# Fitting a helical minibinder to a PH domain

A β-sheet face that mixes hydrophobic side chains, positive charges and exposed backbone poses a chemical problem: a partner must displace water while giving any polar group it buries something else to bond with. Here that face belongs to a PH domain-containing protein from Thermoactinomycetaceae, and the partner is a 76-residue minibinder. All structures and effects on binding are computed by a model, not measured.

Target sequence: MPYSDFIRVKRMEGELLLSQKRNRLGCTLTTRELIFQKPHTSYQVMLSDTLGILPFQLNPTGSMQRWDETGITSPFTQNYYRISASRIFIINRNGRFEREATDLLIPLSDRFIHHLQQHTDLVSIPTS

Starting binder: DDDDDDDDADGLDEASLTMIFIDLQIFLKSNGLHEAYNRAIILFNENGLRGMIKKFKKENPDIWKEFKKYRKAMRQ

Here is the predicted structure of the unmutated complex.
């Protein structure tokens, strides 16, 4: 995937673990940060500010909501996770701004969750 | 009237809806609109992305208007 579609984050901390971009939306995980990129704006969540990452289960009657109308595959799956963090940072051309974000519901691919499980204790999935 | 790309959820692809949902969550939280945030999450859980956007906009037209201003400012 080309990197040129997004405003570049000036300096990522830690070692790059995974980066996925599709349709002007990017998600990047390093050993220290989780970054969501869209045109003109990036959202940065430091793992040290993160309290937990929990799966968000969509409506159990999801069959009534299971119309896959597009057939378009997104790098951001329908698997949503609640990210609890004491703060987040918004990065745009005007600077880097702290926001008090306690919960943020975000789609994360299985690959991102796998890396988070290998490198942090933040993901709470009831498995072995 | 010229914001049809955000107002017509039926015409948007999944990636665009995802970006709107992420932006909406941050907007609502950042402005202390916790009841509206909780309502959006309930609507998402019950109706999915597309249904949530359509119903949230209908239930909260003034908040949606401010949200569109927020998104437009982010593009600058």
């Amino acid at each position: 995937m080309p990197y040129s579609d997004f405003i570049r984050v000036k300096r990522m901390e830690g070692e790059l673990l995974l980066s996925q971009k599709r349709n002007r939306l990017g998600c990047t995980l390093t050993t220290r940060e989780l970054i969501f990129q869209k045109p003109h704006t990036s959202y940065q969540v430091m793992l040290s500010d993160t309290l937990g990452i929990l799966p968000f289960q969509l409506n159990p009657t999801g069959s009534m909501q299971r119309w896959d109308e597009t057939g378009i595959t997104s790098p951001f799956t329908q698997n949503y996770y609640r990210i609890s963090a004491s703060r987040i940072f918004i990065i745009n051309r005007n600077g880097r701004f702290e926001r008090e974000a306690t919960d943020l519901l975000i789609p994360l691919s299985d690959r991102f969750i796998h890396h988070l499980q290998q490198h942090t204790d933040l993901v709470s999935i009831p498995t072995s | 009237d010229d914001d049809d790309d955000d107002d017509d959820a039926d015409g948007l692809d999944e990636a665009s809806l995802t970006m709107i949902f992420i932006d909406l969550q941050i907007f609502l939280k950042s402005n202390g609109l916790h009841e509206a945030y909780n309502r959006a999450i309930i609507l998402f859980n019950e109706n999915g992305l597309r249904g949530m956007i359509k119903k949230f906009k209908k239930e909260n037209p003034d908040i949606w208007k401010e949200f569109k201003k927020y998104r437009k400012a982010m593009r600058q």

Each mutant is made from, and compared with, the template, meaning the best design so far. Changes are always in the binder.

## The rim and helix 1

The first mutant carries Arg50→Tyr in helix 3, where arginine grazes target Glu69. Predicted binding is about the same. Tyrosine finds no lasting contact, suggesting that this position contributes little.

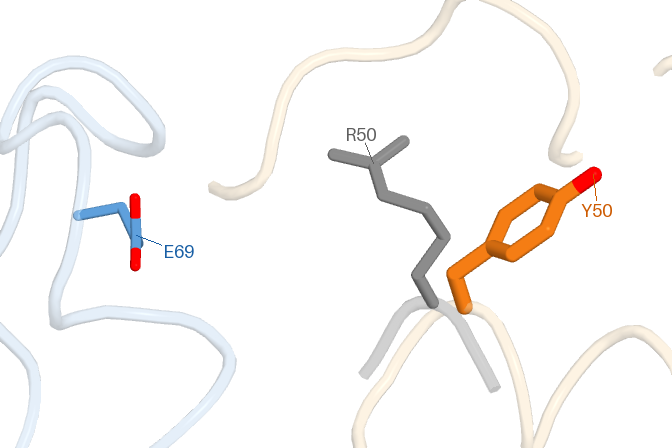
Arg50→Tyr near target Glu69, with the old side chain gray, the new one orange and target residues blue. In every panel, a dashed line is a polar contact in that particular model; the text follows the consensus of the predictions, so the two can differ.

Gln76→Asp alters the binder's terminal residue, which brushes target Arg93. The model sees no real difference. Despite its complementary charge, aspartate forms no steady contact, perhaps because the chain end is mobile.

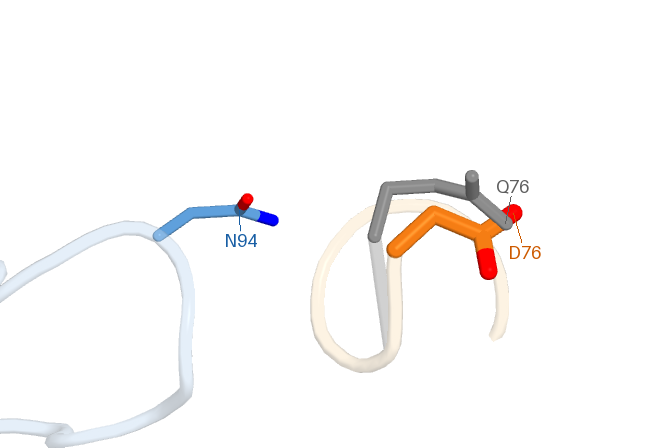
Gln76→Asp near target Asn94, with the old binder laid onto the new pose.

Thr18→Val and Phe21→Ala come together in helix 1, where threonine rests on target Pro107 and phenylalanine on target Tyr80 and Leu105. The pair is predicted to weaken binding greatly. Valine touches target Leu25 and Pro107, but alanine has no stable partner. Losing the ring is the likelier cause, though neither change is tested alone.

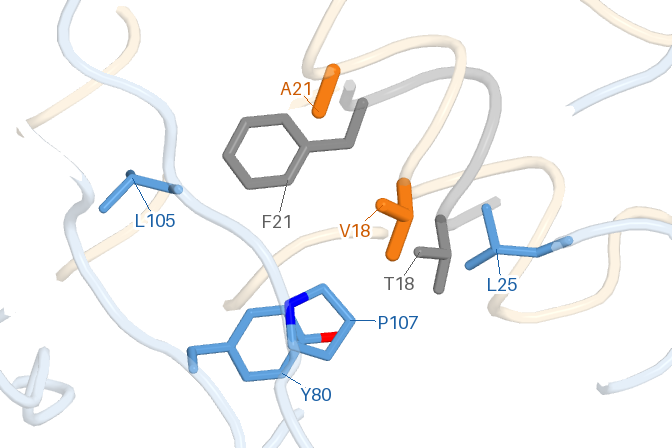
Thr18→Val and Phe21→Ala with target Leu25, Tyr80, Leu105 and Pro107.

The next mutant combines Tyr37→Arg in helix 2 with Met74→Lys in helix 4. Tyrosine skims target Arg82, Asp103 and Leu104, while methionine lies against target Thr41. This is a far poorer predicted binder, which the model cannot place reliably. Added positive charge may suit this basic surface badly, but there are no dependable contacts to check.

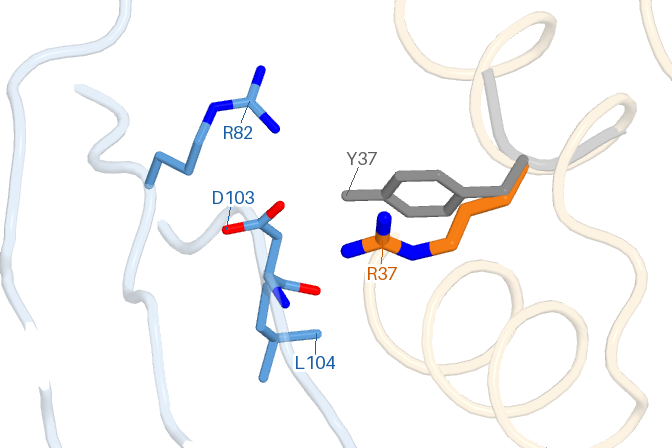
Tyr37→Arg laid onto the template's pose, beside target Arg82, Asp103 and Leu104.

Asp23→Val replaces a helix 1 residue that forms a salt bridge to target Lys38 and a hydrogen bond to target Tyr43; the accompanying Arg75→Lys replaces one leaning on target His40. Together they are expected to hurt. Valine touches Tyr43 but makes neither polar bond, lysine hardly reaches His40, and binder Ile22 loses contact with Tyr43. The missing carboxylate is a plausible cause, although the lysine may share the blame.

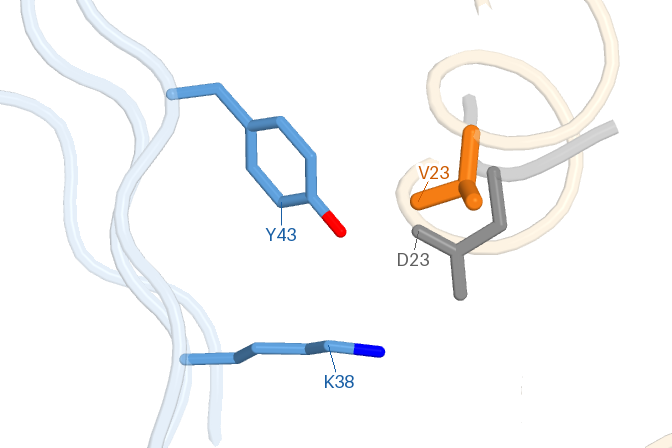
Asp23→Val with target Lys38 and Tyr43.

Near the start of helix 1, Asp13→Thr and Ser16→Leu replace residues in glancing contact with target Asn23 and Arg24, respectively. By the score, the mutant is level with the template. Neither new side chain engages the target, and an added contact between binder Ala15 and target Leu25 apparently counts for little. The starting design remains the template.

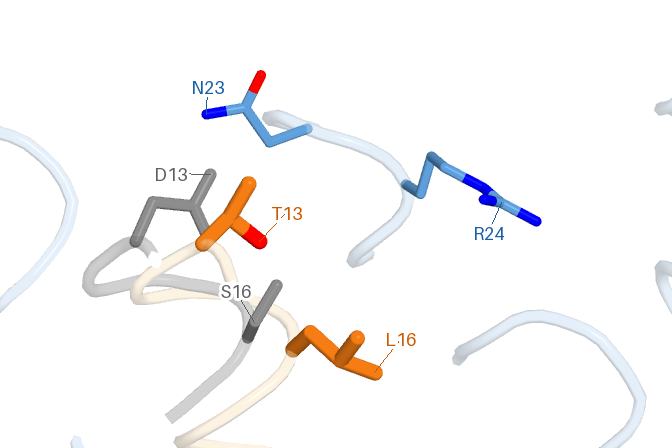
Asp13→Thr and Ser16→Leu with target Asn23 and Arg24.

## Helices 1 and 2 against the sheet

Ile22→Leu and Ile26→Val reshape the middle of helix 1. Both isoleucines touch target Tyr43, the first also meeting target Ile106 and the second target Ile88 and Leu104. The pair is predicted to strengthen binding and enters the template. The new residues keep the same partners, while binder Lys29 gains contact with target Ala101 and a hydrogen bond to the target Thr102 backbone, and binder Met74 reaches Tyr43. The altered hydrophobic shapes may let their neighbours settle closer.

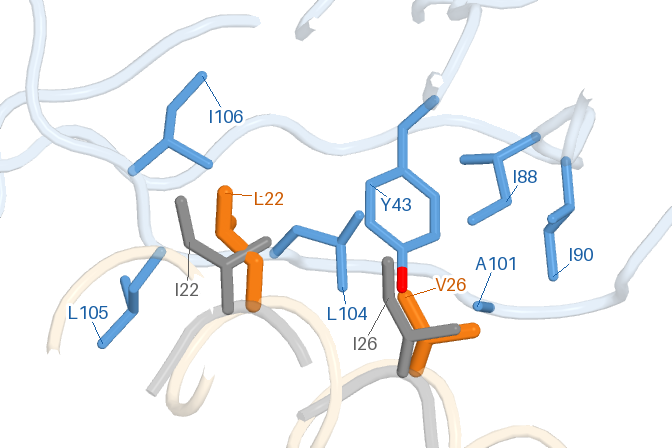
Ile22→Leu and Ile26→Val among target residues including Tyr43, Ile88, Leu104 and Ile106.

In helix 2, Ile41→Val is paired with Asn45→Gln. Isoleucine sits against target Phe56 and Leu105; asparagine touches target Leu58 and Asn59, hydrogen-bonding to the latter's backbone. By the model, this mutant is more likely to bind, and both changes are carried forward. Valine keeps both contacts. Glutamine lies on Phe56, hydrogen-bonds to the backbone of target Gln57 and pairs its own backbone with that of Asn59. Farther away, binder Asp13 and Ser16 gain polar bonds to target Arg24. Glutamine's longer reach may help, but its share cannot be separated from valine's.

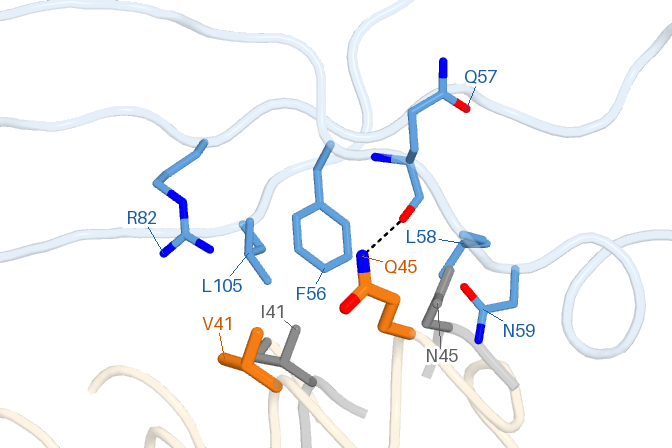
Ile41→Val and Asn45→Gln with target Phe56, Gln57, Leu58, Asn59 and Leu105.

Gln25→Arg comes with Glu46→Met. Glutamine fits against target Leu104 and Leu105 and hydrogen-bonds to the Leu105 backbone, whereas glutamate only brushes target Asn59 and Thr61. The result is far inferior by the score. No trustworthy pose emerges, so suspicion of position 25 rests on the contacts glutamine makes in the template.

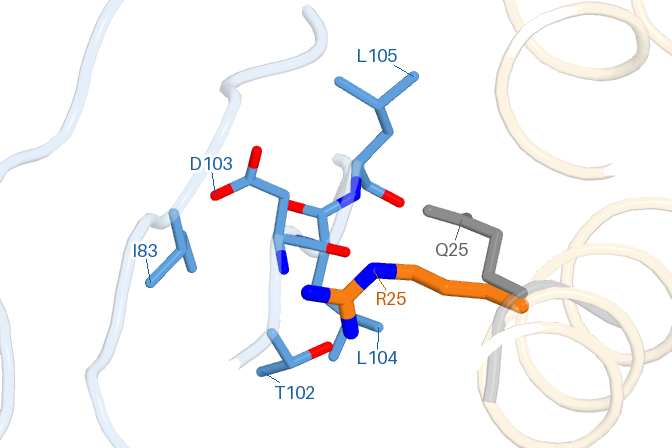
Gln25→Arg laid onto the template's pose, near target Asp103, Leu104 and Leu105.

The same Gln25→Arg change is now combined with Val26→Ile, at a valine touching target Tyr43 and Ile88. Predicted binding weakens sharply. The binder shifts: arginine bonds to the backbone of target Asp103 but approaches the positive target Arg82, while isoleucine adds target Ile90 and Arg99. Charge repulsion and loss of the Leu105 hydrogen bond could explain both arginine mutants, though neither isolates that change.

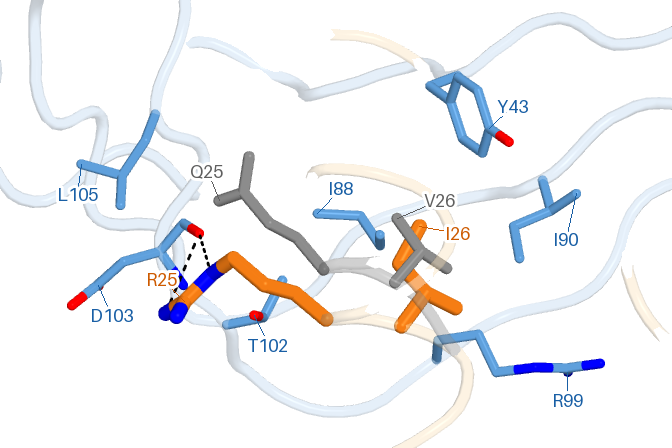
Gln25→Arg and Val26→Ile with target Tyr43, Ile88, Asp103 and Leu105.

Ala15→Ser alters a residue resting on target Asn23, and Asn38→Asp one with no regular partner. The expected effect is neutral, so the template stays. Serine keeps the contact and aspartate makes none. The bonds from binder Asp13 and Ser16 to target Arg24 vanish, suggesting that they are dispensable.

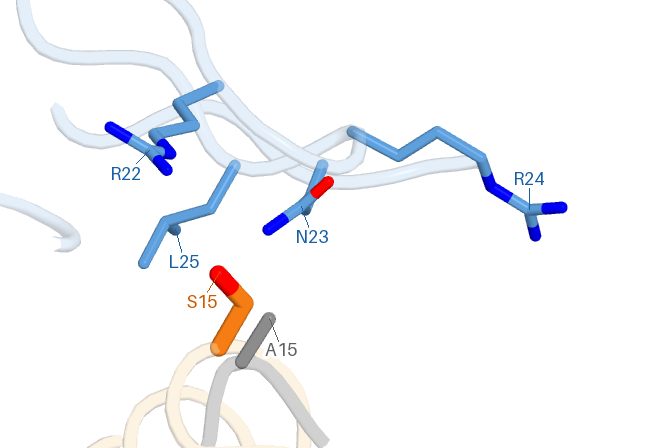
Ala15→Ser with target Arg22, Asn23, Arg24 and Leu25.

Leu22→Ile and Asp23→Val replace the leucine against target Ile106 and the aspartate bonded to target Lys38 and Tyr43. The model rates this mutant much less likely to bind and finds no convincing placement. Losing the polar bonds probably matters, and adjacent β-branched residues may also fit the helix poorly.

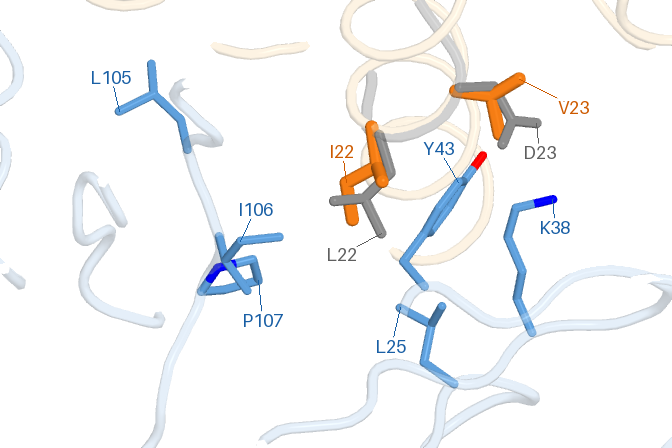
Leu22→Ile and Asp23→Val laid onto the template's pose, near target Lys38, Tyr43 and Ile106.

Lys29→Gln is a single change to a side chain lying on target Thr102. It gives a better predicted binder, which becomes the template. Glutamine keeps that contact and hydrogen-bonds to the backbone of target Asp103. Binder Ser30 also gains a bond to target Arg99, while the bonds to target Arg24 drop away. A neutral amide probably suits exposed backbone in these basic surroundings better than another positive charge.

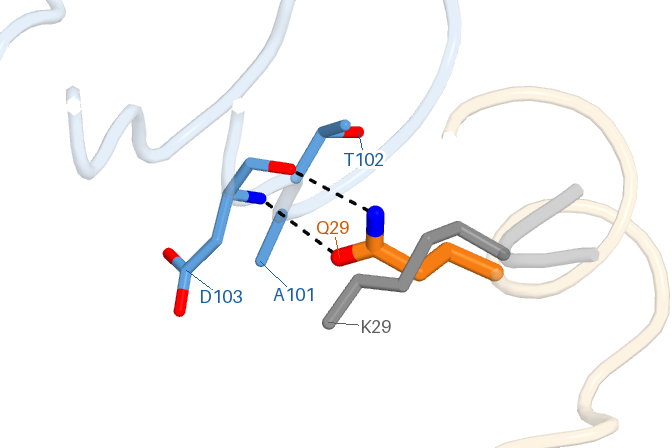
Lys29→Gln with target Ala101, Thr102 and Asp103.

## The tail, the aromatic patch and the salt bridge

Asp2→Glu lengthens a residue in the acidic tail that has no steady hold on the target. Predicted binding is essentially unchanged, and the change is not kept. Glutamate is equally unengaged, presumably too distant to matter.

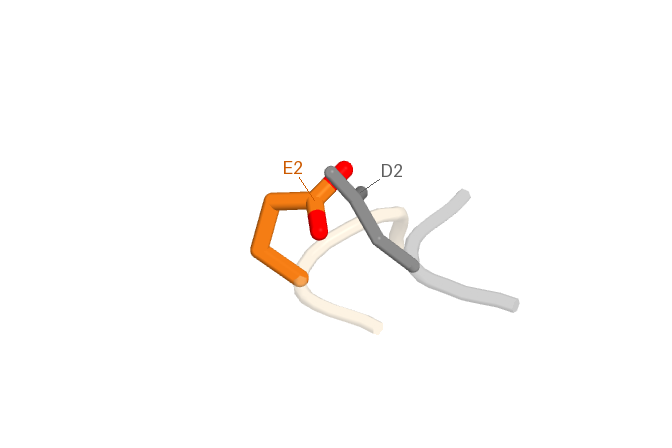
Asp2→Glu, with the old binder laid onto the new pose and no target residue close enough to draw.

Phe44→Ile replaces a ring nestled against target Phe56, Leu58 and Tyr80, while Gly48→Trp enlarges a loop residue with no stable partner. The mutant is inferior by the score. Isoleucine misses Tyr80, tryptophan adds no lasting contact, and binder Gln45 loses its bond to target Gln57. The smaller side chain may underfill this aromatic patch, though replacing a loop glycine could also cost something.

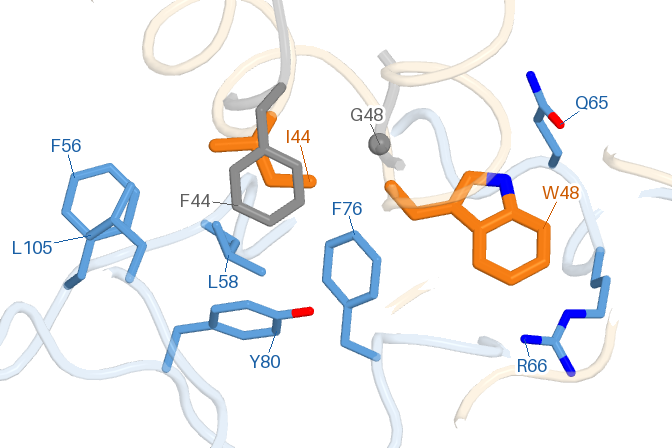
Phe44→Ile and Gly48→Trp with target residues including Phe56, Leu58 and Tyr80.

Asp23→Met and Phe44→Gln alter both the partner of target Lys38 and Tyr43 and the ring in that patch. They are expected to hurt badly, and the binder's position becomes uncertain. Each probably mismatches its surroundings, one putting a nonpolar group beside a charge and the other an amide on a hydrophobic surface.

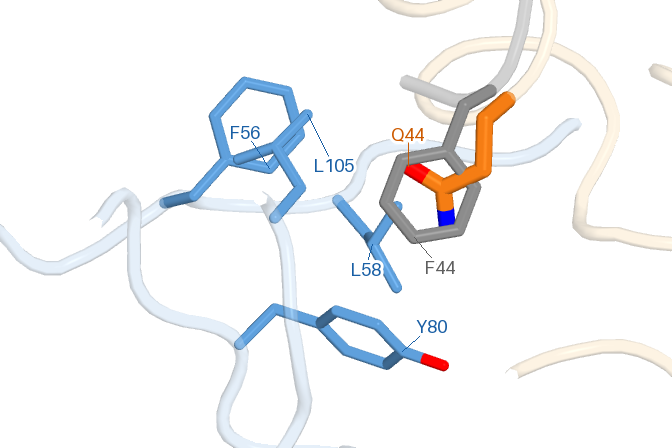
Phe44→Gln laid onto the template's pose, beside target Phe56, Leu58, Tyr80 and Leu105.

Asp23→Asn neutralises the same aspartate, while Met74→Glu puts a charge where methionine meets target Thr41. Binding is predicted to be far weaker. The binder moves, and neither new residue holds a contact. Asparagine resembles aspartate in shape, so charge may be what counts. That fits every replacement tried at position 23, although each comes with a second change.

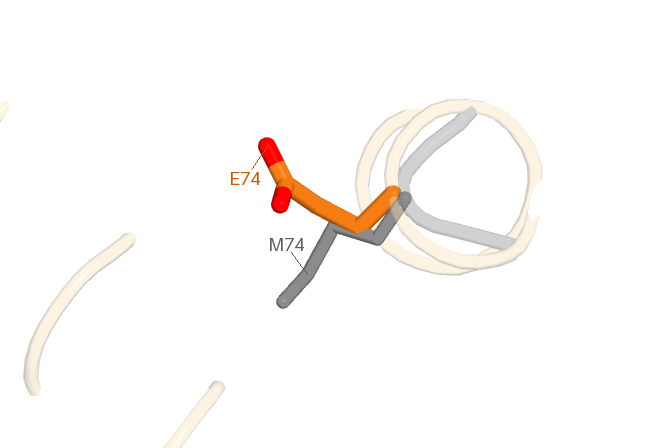
Met74→Glu, with the old binder laid onto the new pose and no target residue within drawing range.

## The whole interface

The best design carries Ile22→Leu, Ile26→Val, Lys29→Gln, Ile41→Val and Asn45→Gln. It is a far better predicted binder than the start, with a confidently modelled interface.

Final binder: DDDDDDDDADGLDEASLTMIFLDLQVFLQSNGLHEAYNRAVILFQENGLRGMIKKFKKENPDIWKEFKKYRKAMRQ

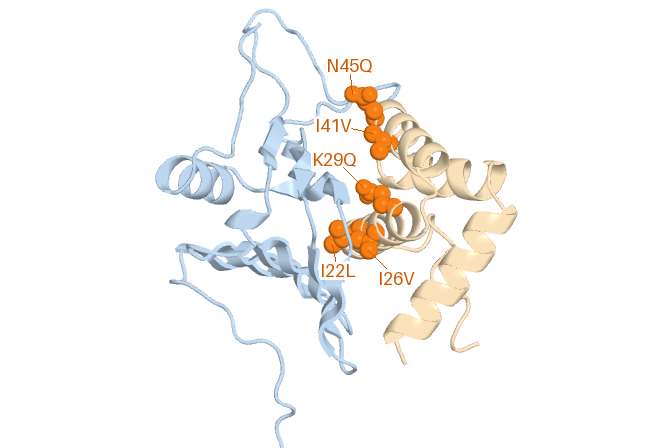
The final complex, with the target pale blue, the binder pale orange and side chains that differ from the start as orange spheres.

The predictions favor a hydrophobic face on helix 1, with binder Phe21 on target Leu105, binder Leu22 on target Tyr43, and the compact binder Val26 among target Tyr43, Ile88 and Ile90. On helix 2, they favor aliphatic Val41 and aromatic Phe44 around target Phe56.

The preferred polar residues have definite partners. Binder Asp23 offers a carboxylate to target Lys38 and Tyr43, while binder glutamines 25, 29 and 45 bond to the target backbone at Leu105, Asp103 and Gln57, respectively. Of the retained changes, only Lys29→Gln is tested alone.

The model disfavors mutants that remove the rings at binder positions 21 or 44, lose the charge at 23, bring arginine near target Arg82, or put a charge at binder position 74, though all this evidence comes from paired changes. It is largely indifferent to the changes tried at the chain ends and the start of helix 1.